The target is an FHA (forkhead-associated) domain-containing protein from Chloroflexota.

Target sequence: MRQTISITYMSGPLDGRTLSWEVPSNSSSLTITIGRGSNVHVNIGHDQQVSRNHAHLIYEPHTDRFFLVDRKSRNYTFVGLHSERLIPEEPYPIAPNTLFRVGQTWLRLDDLSDGSSAQHASDDDD

Starting binder, a helical miniprotein of 78 residues: NSEEEKEEEQERIAEKIEAKIDELEKNADTMSDEELEAKAKELQADVEEFEAAGSVDYNLITGAKILIKLVLAAIAAQ

Predicted complex (target, then binder):
């Protein structure tokens, strides 16, 4: 059984786009980077209020827990529609289907999936 | 005077928006599709009133619009 972590853009010019990563079976945790910089997993280059290295989403497969970490961004990271502001560098527990915001861009941590919705035929290794 | 009245008006509307967001987040599971649609329409009207009052609370406006879309999409999927 494979777990897929997905983040969906909920506002801005990328609204509706979903980015996904499969969790390797041998990984103790997975860090998804979020920012305006070119070397991040979730790129928000269109939003000038987003720092180059703005936030991390961390998944711990052993406990099935997610944490969102603001990386000392200029404009902070916010969780939920009430916009609770994260304390810089302090891991904040977050659940699937939670909305969060960096700069002016709303994102959603999607429900975990078992890879049933989006399939890439990778025939390179069986 | 006029500026103070505009700020008071915007705060009043923002409180209505936040209350409806809280109600939907807490109670949607127990609401019928008709109740959800009615509440979503009320929230949309509050958002439009907020915009018309000149609000610059753009993140609350966008967040509320996201919630409206999610509620209406959930009803349509039923």
């Amino acid at each position: 059984m494979r777990q897929t972590i997905s983040i969906t853009y909920m506002s801005g010019p990328l609204d509706g786009r979903t980015l996904s990563w499969e969790v390797p079976s041998n990984s103790s945790s997975l860090t998804i980077t979020i920012g305006r910089g070119s070397n991040v997993h979730v790129n928000i280059g269109h939003d000038q209020q987003v720092s180059r290295n703005h936030a991390h989403l961390i998944y711990e497969p052993h406990t099935d827990r997610f944490f969102l970490v603001d990386r000392k961004s200029r404009n902070y990271t916010f969780v939920g529609l009430h916009s609770e502001r994260l304390i810089p560098e302090e891991p904040y527990p977050i659940a699937p289907n939670t909305l969060f915001r960096v700069g002016q861009t709303w994102l959603r941590l999607d429900d975990l999936s078992d890879g049933s919705s989006a399939q890439h035929a990778s025939d390179d290794d069986d | 005077n006029s500026e103070e009245e505009k700020e008071e008006e915007q705060e009043r509307i923002a409180e209505k928006i936040e209350a409806k967001i809280d109600e939907l987040e807490k109670n949607a599971d127990t609401m019928s599709d008709e109740e959800l649609e009615a509440k979503a329409k009320e929230l949309q009207a509050d958002v439009e009133e907020f915009e018309a009052a000149g609000s610059v609370d753009y993140n609350l406006i966008t967040g509320a619009k996201i919630l409206i879309k999610l509620v209406l999409a959930a009803i349509a999927a039923q």

The target site comprises Leu99, Arg101, Trp106 and Arg108 on strands, and Met10, Ser11, Asp15, Leu81 and His82 in loops. All complexes here are modelled, so structures and binding outcomes alike are predictions, not measurements. Each trial changes the binder and is compared with the baseline, the best design up to that point.

How does p.Asn59Leu + p.Gly63Tyr alter the way the binder recognises the target?

Result: Predicted recognition worsens sharply. On helix 3, Asn59 rests against target Arg101, while Gly63 grazes target Leu81 and Trp106. The variant has no reliable placement. Added bulk may crowd this face, but neither change is isolated.

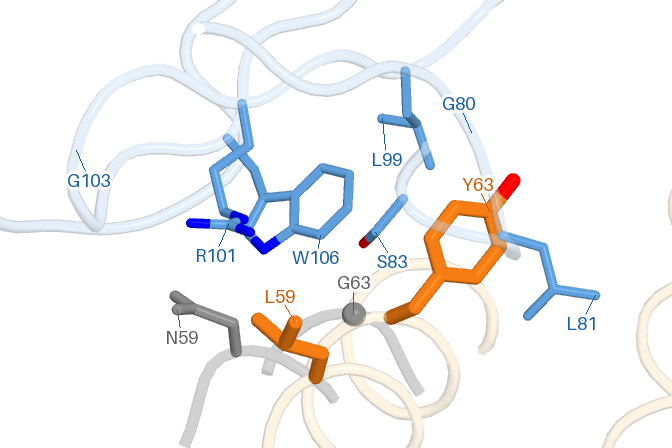
p.Asn59Leu + p.Gly63Tyr near target Leu81, Arg101 and Trp106, with old side chains gray, new ones orange and target residues blue. Each close-up shows one of several predicted models, with close polar atoms joined by dashes; the description keeps to bonds found in a majority of the models.

What happens to binding when the binder carries p.Leu67Val?

Result: Predicted binding deteriorates. Leu67, on helix 3, packs against target Leu81, which the shorter valine hardly reaches. A new hydrogen bond from binder Asp22 to target His82 apparently cannot make up for the lost hydrophobic contact.

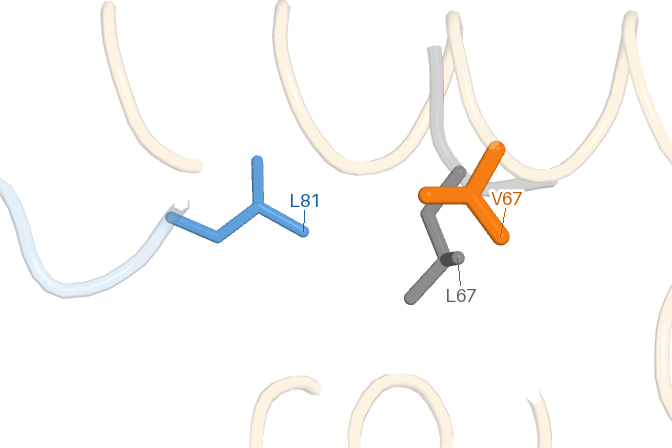
p.Leu67Val beside target Leu81.

How would you characterise the impact of p.Asn59Tyr on the bound state?

Result: The modelled bound state is strongly destabilised. Asparagine sits against target Arg101, but with tyrosine the binder cannot be placed confidently. The ring may be too large for this spot.

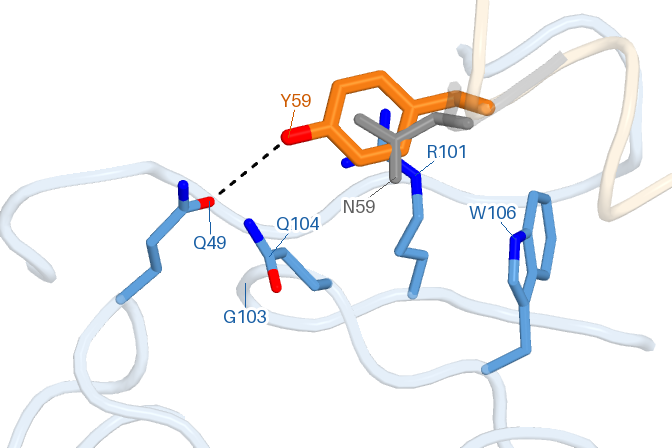
p.Asn59Tyr near target Arg101, Gln104 and Trp106.

What's p.Ile21Thr + p.Leu67Lys likely to do to binding?

Result: Likely diminish it greatly. Ile21 on helix 1 and Leu67 on helix 3 both lean on target Leu81, and the variant finds no convincing pose. A polar group and a charge are probably poor partners for that leucine.

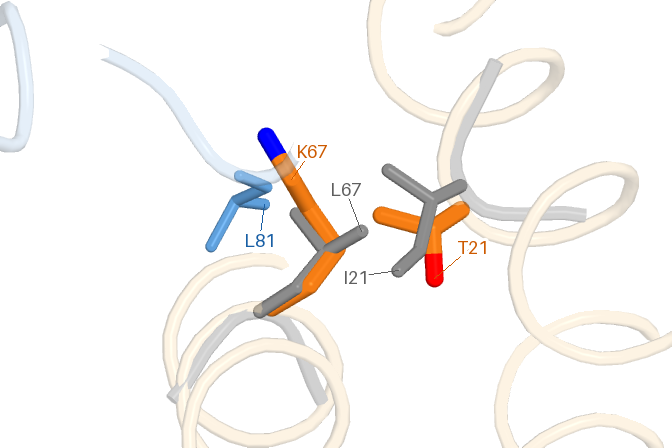
p.Ile21Thr + p.Leu67Lys, overlaid on the baseline pose, beside target Leu81.

What is the expected binding outcome of p.Ile21Lys + p.Gly63Met?

Result: Probably diminished binding. Lys21 still lies against target Leu81, and Met63 packs against target Leu81 and Trp106, which glycine only skims. More contact does not help here. A charge beside leucine or crowding by methionine could be the cost.

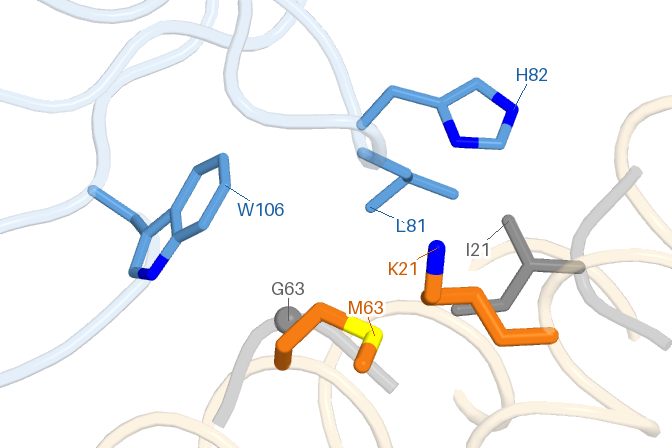
p.Ile21Lys + p.Gly63Met near target Leu81, His82 and Trp106.

Suppose p.Asn59Pro were present. Would this design become a poorer binder?

Result: No, it is predicted to be a better one, and it becomes the baseline. Pro59 keeps the contact with target Arg101 and adds a hydrogen bond from its backbone to target Trp106. Proline suits the start of a helix, and its compact, rigid ring may hold the backbone in position.

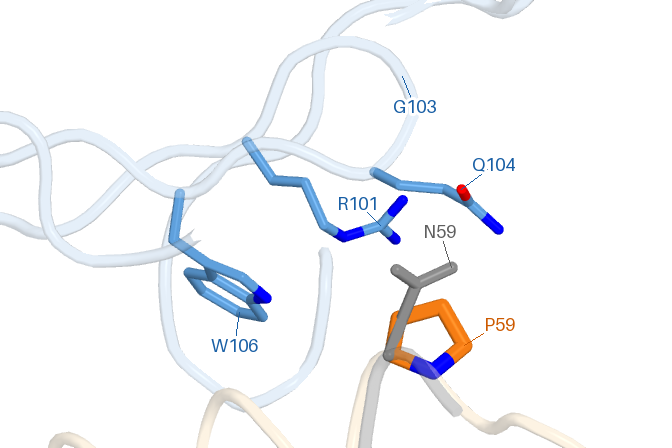
p.Asn59Pro near target Arg101, Gln104 and Trp106.

How does p.Glu18Gln + p.Pro59Ala + p.Leu60Phe + p.Leu70Arg alter recognition of the target?

Result: Modelled recognition becomes much worse. Ala59 keeps proline's contacts, and residue 18, on helix 1, remains marginal near target His82. On helix 3, Phe60 loses leucine's faint touch on target Leu81. Leu70 skims target Met10, Leu99 and Arg108, whereas Arg70 brings a positive charge close to that arginine. Repulsion is a plausible cause, though it is not tested alone.

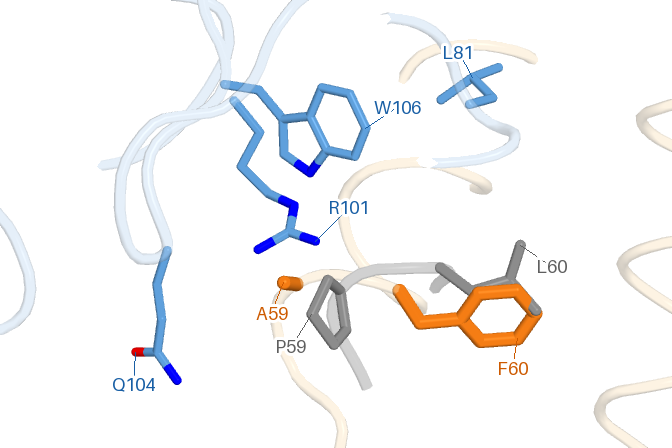
The p.Pro59Ala + p.Leu60Phe changes near target Leu81, Arg101 and Trp106.

What happens to binding with p.Pro59Phe + p.Gly63Trp + p.Leu67Ile + p.Leu70Tyr?

Result: Predicted binding deteriorates badly. The original residues run along helix 3, facing target Arg101, Trp106, Leu81 and Leu99, and the variant has no dependable pose. Three new aromatic rings may overfill this surface.

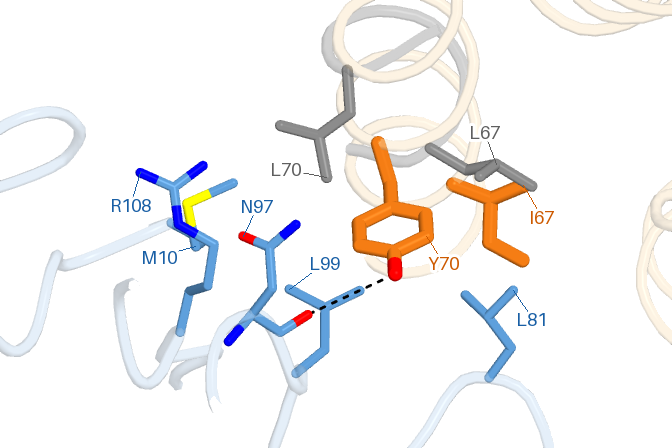
The p.Leu67Ile + p.Leu70Tyr changes near target Met10, Leu81, Leu99 and Arg108.

What impact does p.Asn1Met have on the bound state?

Result: The modelled bound state is about as stable as before, so the baseline stands. Neither residue at the binder's N-terminus engages the target. Binder Glu18 now packs against target His82, without evident benefit.

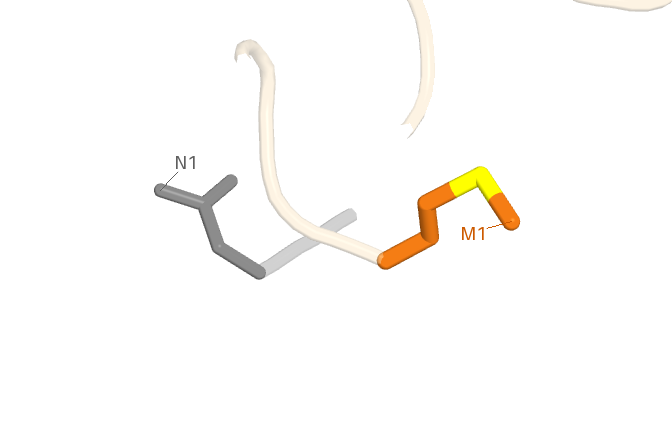
p.Asn1Met, with no target residue close enough to draw.

What's p.Gln78Asn likely to do to binding?

Result: Likely nothing, and the baseline is retained. This swaps similar amides at the binder's C-terminus, where neither makes lasting contact with the target.

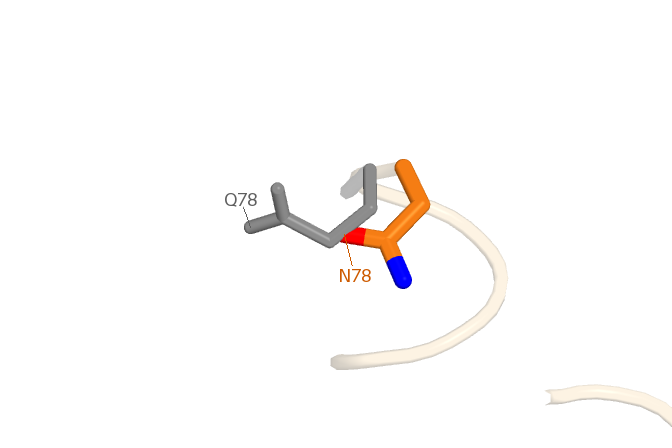
p.Gln78Asn, with no target residue within drawing range.

What is the expected binding outcome of p.Glu18Gln + p.Thr62Ile + p.Gly63Asp + p.Ile66Leu?

Result: Probably much diminished binding. In the baseline's helix 3, Thr62 packs against target Trp106, and Ile66 against target Met10, Leu99 and Trp106. Now the binder shifts: Leu66 meets target Ser11 instead, and residues 18, 62 and 63 have no steady contact.

Binder Ile21, Glu25 and Pro59 lose their holds on target Leu81, His82 and Arg101, respectively. Binder Ala28, Lys69 and Leu70 pick up target Leu81, the Met10 backbone and Leu99, apparently a poor exchange. The shift cannot be traced to one change.

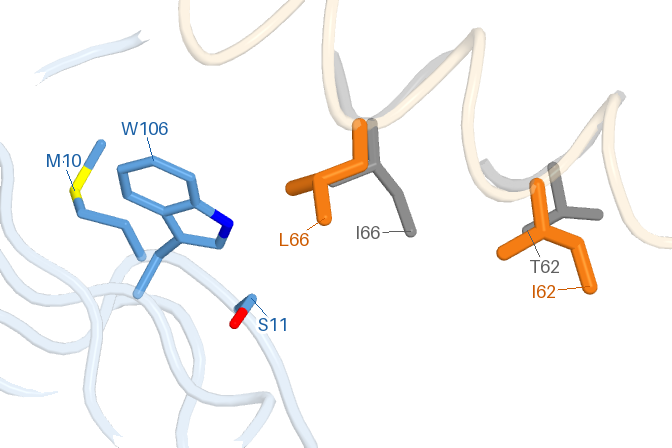
The p.Thr62Ile + p.Ile66Leu changes near target Met10, Ser11 and Trp106, with the old binder overlaid on the new pose.

Suppose p.Asp22Leu + p.Glu25His + p.Thr62Asn + p.Gly63Ile were present. Would the binder be poorer?

Result: Yes, far poorer by prediction, with no trustworthy pose. Baseline Asp22 and Glu25, on helix 1, hydrogen-bond to target His82. Both carboxylates go, while the residues facing target Trp106 are reshaped, so either region could be responsible.

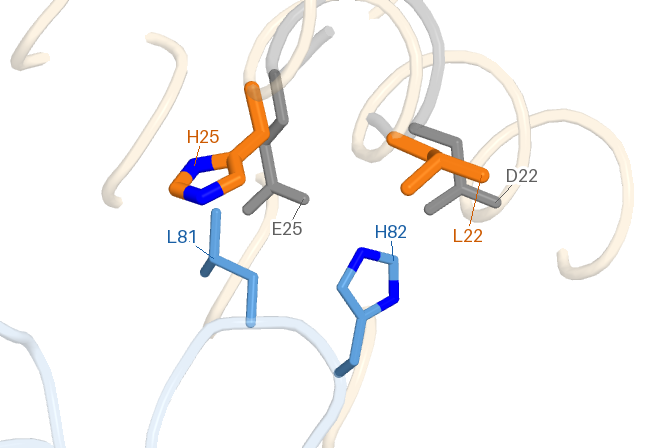
The p.Asp22Leu + p.Glu25His changes, overlaid on the baseline pose, near target Leu81 and His82.

How does p.Ile66Tyr alter recognition of the target?

Result: Predicted recognition worsens severely, and the binder's placement becomes uncertain. Ile66 nestles among target Met10, Leu99 and Trp106. A long, flat ring with a polar tip probably cannot fit this hydrophobic patch as isoleucine does.

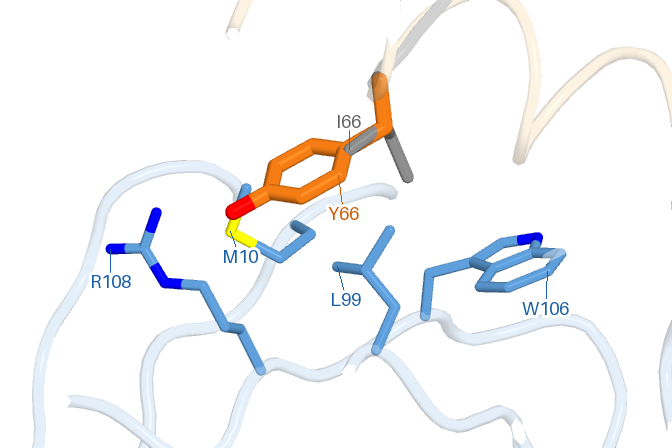
p.Ile66Tyr, overlaid on the baseline pose, near target Met10, Leu99 and Trp106.

What happens to binding when the binder carries p.Glu8Ala + p.Glu18Tyr + p.Lys69Arg + p.Gln78Asn?

Result: Predicted binding improves, and all four changes enter the baseline. Tyr18 packs against target His82, which glutamate only brushes. On helix 3, Arg69 preserves lysine's salt bridge to target Asp15 and adds a hydrogen bond to the backbone of target Met10, as its branched guanidinium group allows.

Binder Glu25 loses its hydrogen bond to target His82, and residues 8 and 78 stay out of contact. Tyr18 and Arg69 are the likeliest contributors, but neither is tested separately.

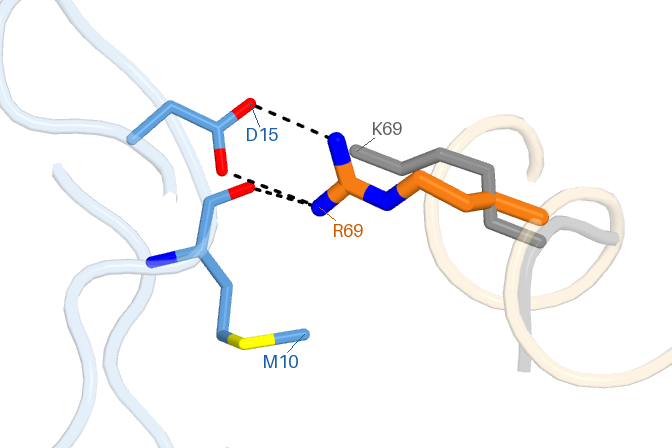
The p.Lys69Arg change beside target Met10 and Asp15.

How would you characterise the impact of p.Pro59Arg + p.Arg69Tyr on the bound state?

Result: It is predicted to be heavily destabilised, and no clear pose emerges. Arginine replaces the proline beside target Arg101, inviting repulsion, while tyrosine cannot form a salt bridge with target Asp15. Either could matter.

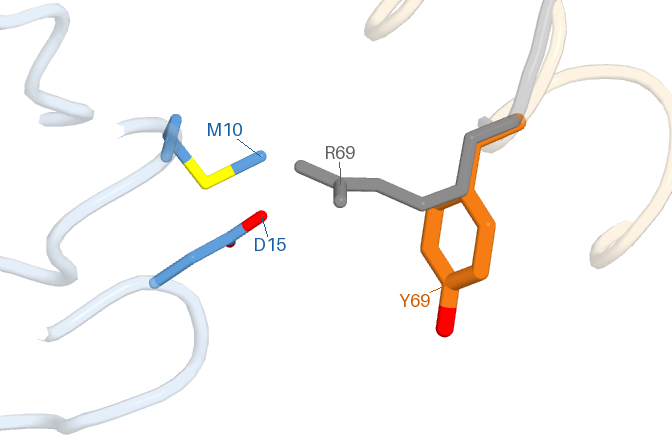
The p.Arg69Tyr change, overlaid on the baseline pose, near target Met10 and Asp15.

What's p.Asp22Glu + p.Glu25Ser likely to do to binding?

Result: Likely diminish it substantially. Glu22 packs against target His82 but lacks aspartate's hydrogen bond. Residue 25 loses its light touch on target Leu81 and still only grazes His82. Side-chain length at 22 may matter beyond charge, although serine could share the blame.

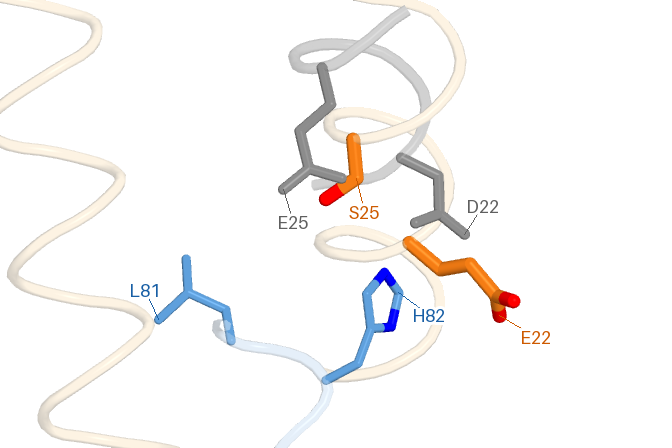
p.Asp22Glu + p.Glu25Ser near target Leu81 and His82.

What is the expected binding outcome of p.Asp22Glu + p.Glu25Arg + p.Gly63Asn + p.Arg69Ser?

Result: Probably far weaker binding, with no settled pose. The changes replace the aspartate bonded to target His82, reverse a nearby charge, add bulk facing target Leu81 and Trp106, and remove the partner of target Asp15. Their effects cannot be separated.

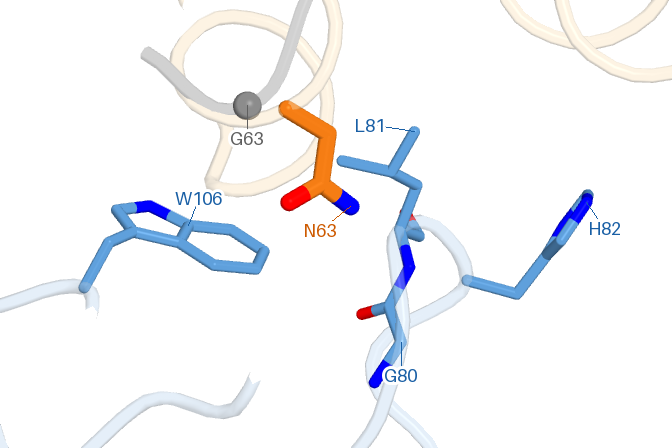
The p.Gly63Asn change, overlaid on the baseline pose, near target Leu81, His82 and Trp106.

Suppose p.Ala28Gly + p.Tyr58Met were present. Would this design become a poorer binder?

Result: No, the prediction is a better one, and both changes are kept. Residue 28 lies in helix 1 and residue 58 in the loop before helix 3. Neither touches the target steadily before or after, so contacts do not explain the gain.

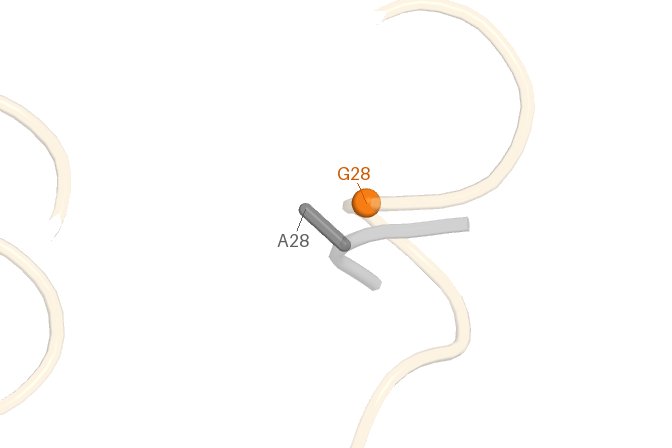
p.Ala28Gly + p.Tyr58Met, with no target residue near enough to show.

The best design carries p.Glu8Ala + p.Glu18Tyr + p.Ala28Gly + p.Tyr58Met + p.Asn59Pro + p.Lys69Arg + p.Gln78Asn. It is predicted to bind far better than the starting binder, with a confidently modelled interface.

Final sequence: NSEEEKEAEQERIAEKIYAKIDELEKNGDTMSDEELEAKAKELQADVEEFEAAGSVDMPLITGAKILIRLVLAAIAAN

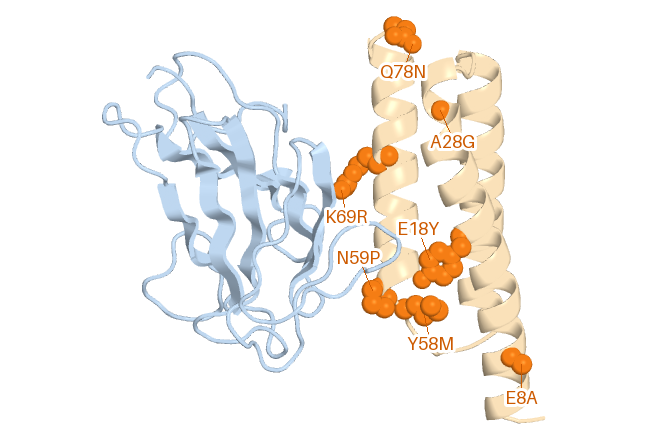
The final complex, with the target pale blue, the binder pale orange and side chains that differ from the start as orange spheres.

For this target, the predictions favour a closely fitting hydrophobic centre. Binder Ile66 covers target Met10, Leu99 and Trp106, Thr62 rests on target Trp106, and Ile21 and Leu67 meet target Leu81. Compact Pro59 lies against target Arg101, with its backbone hydrogen-bonded to target Trp106. At the edges, the favoured design has aromatic Tyr18 and short, acidic Asp22 at target His82, and positively charged Arg69 reaching target Asp15 and the Met10 backbone.

Single changes argue against tyrosine at binder positions 59 or 66 and against shortening Leu67 to valine. Combined changes suggest, less firmly, keeping Gly63, since every variant replacing it fares worse. They also suggest preserving Asp22 and the charge at 69, avoiding polar or charged residues at 21 and 67, and keeping positive charges away from target Arg101 and Arg108.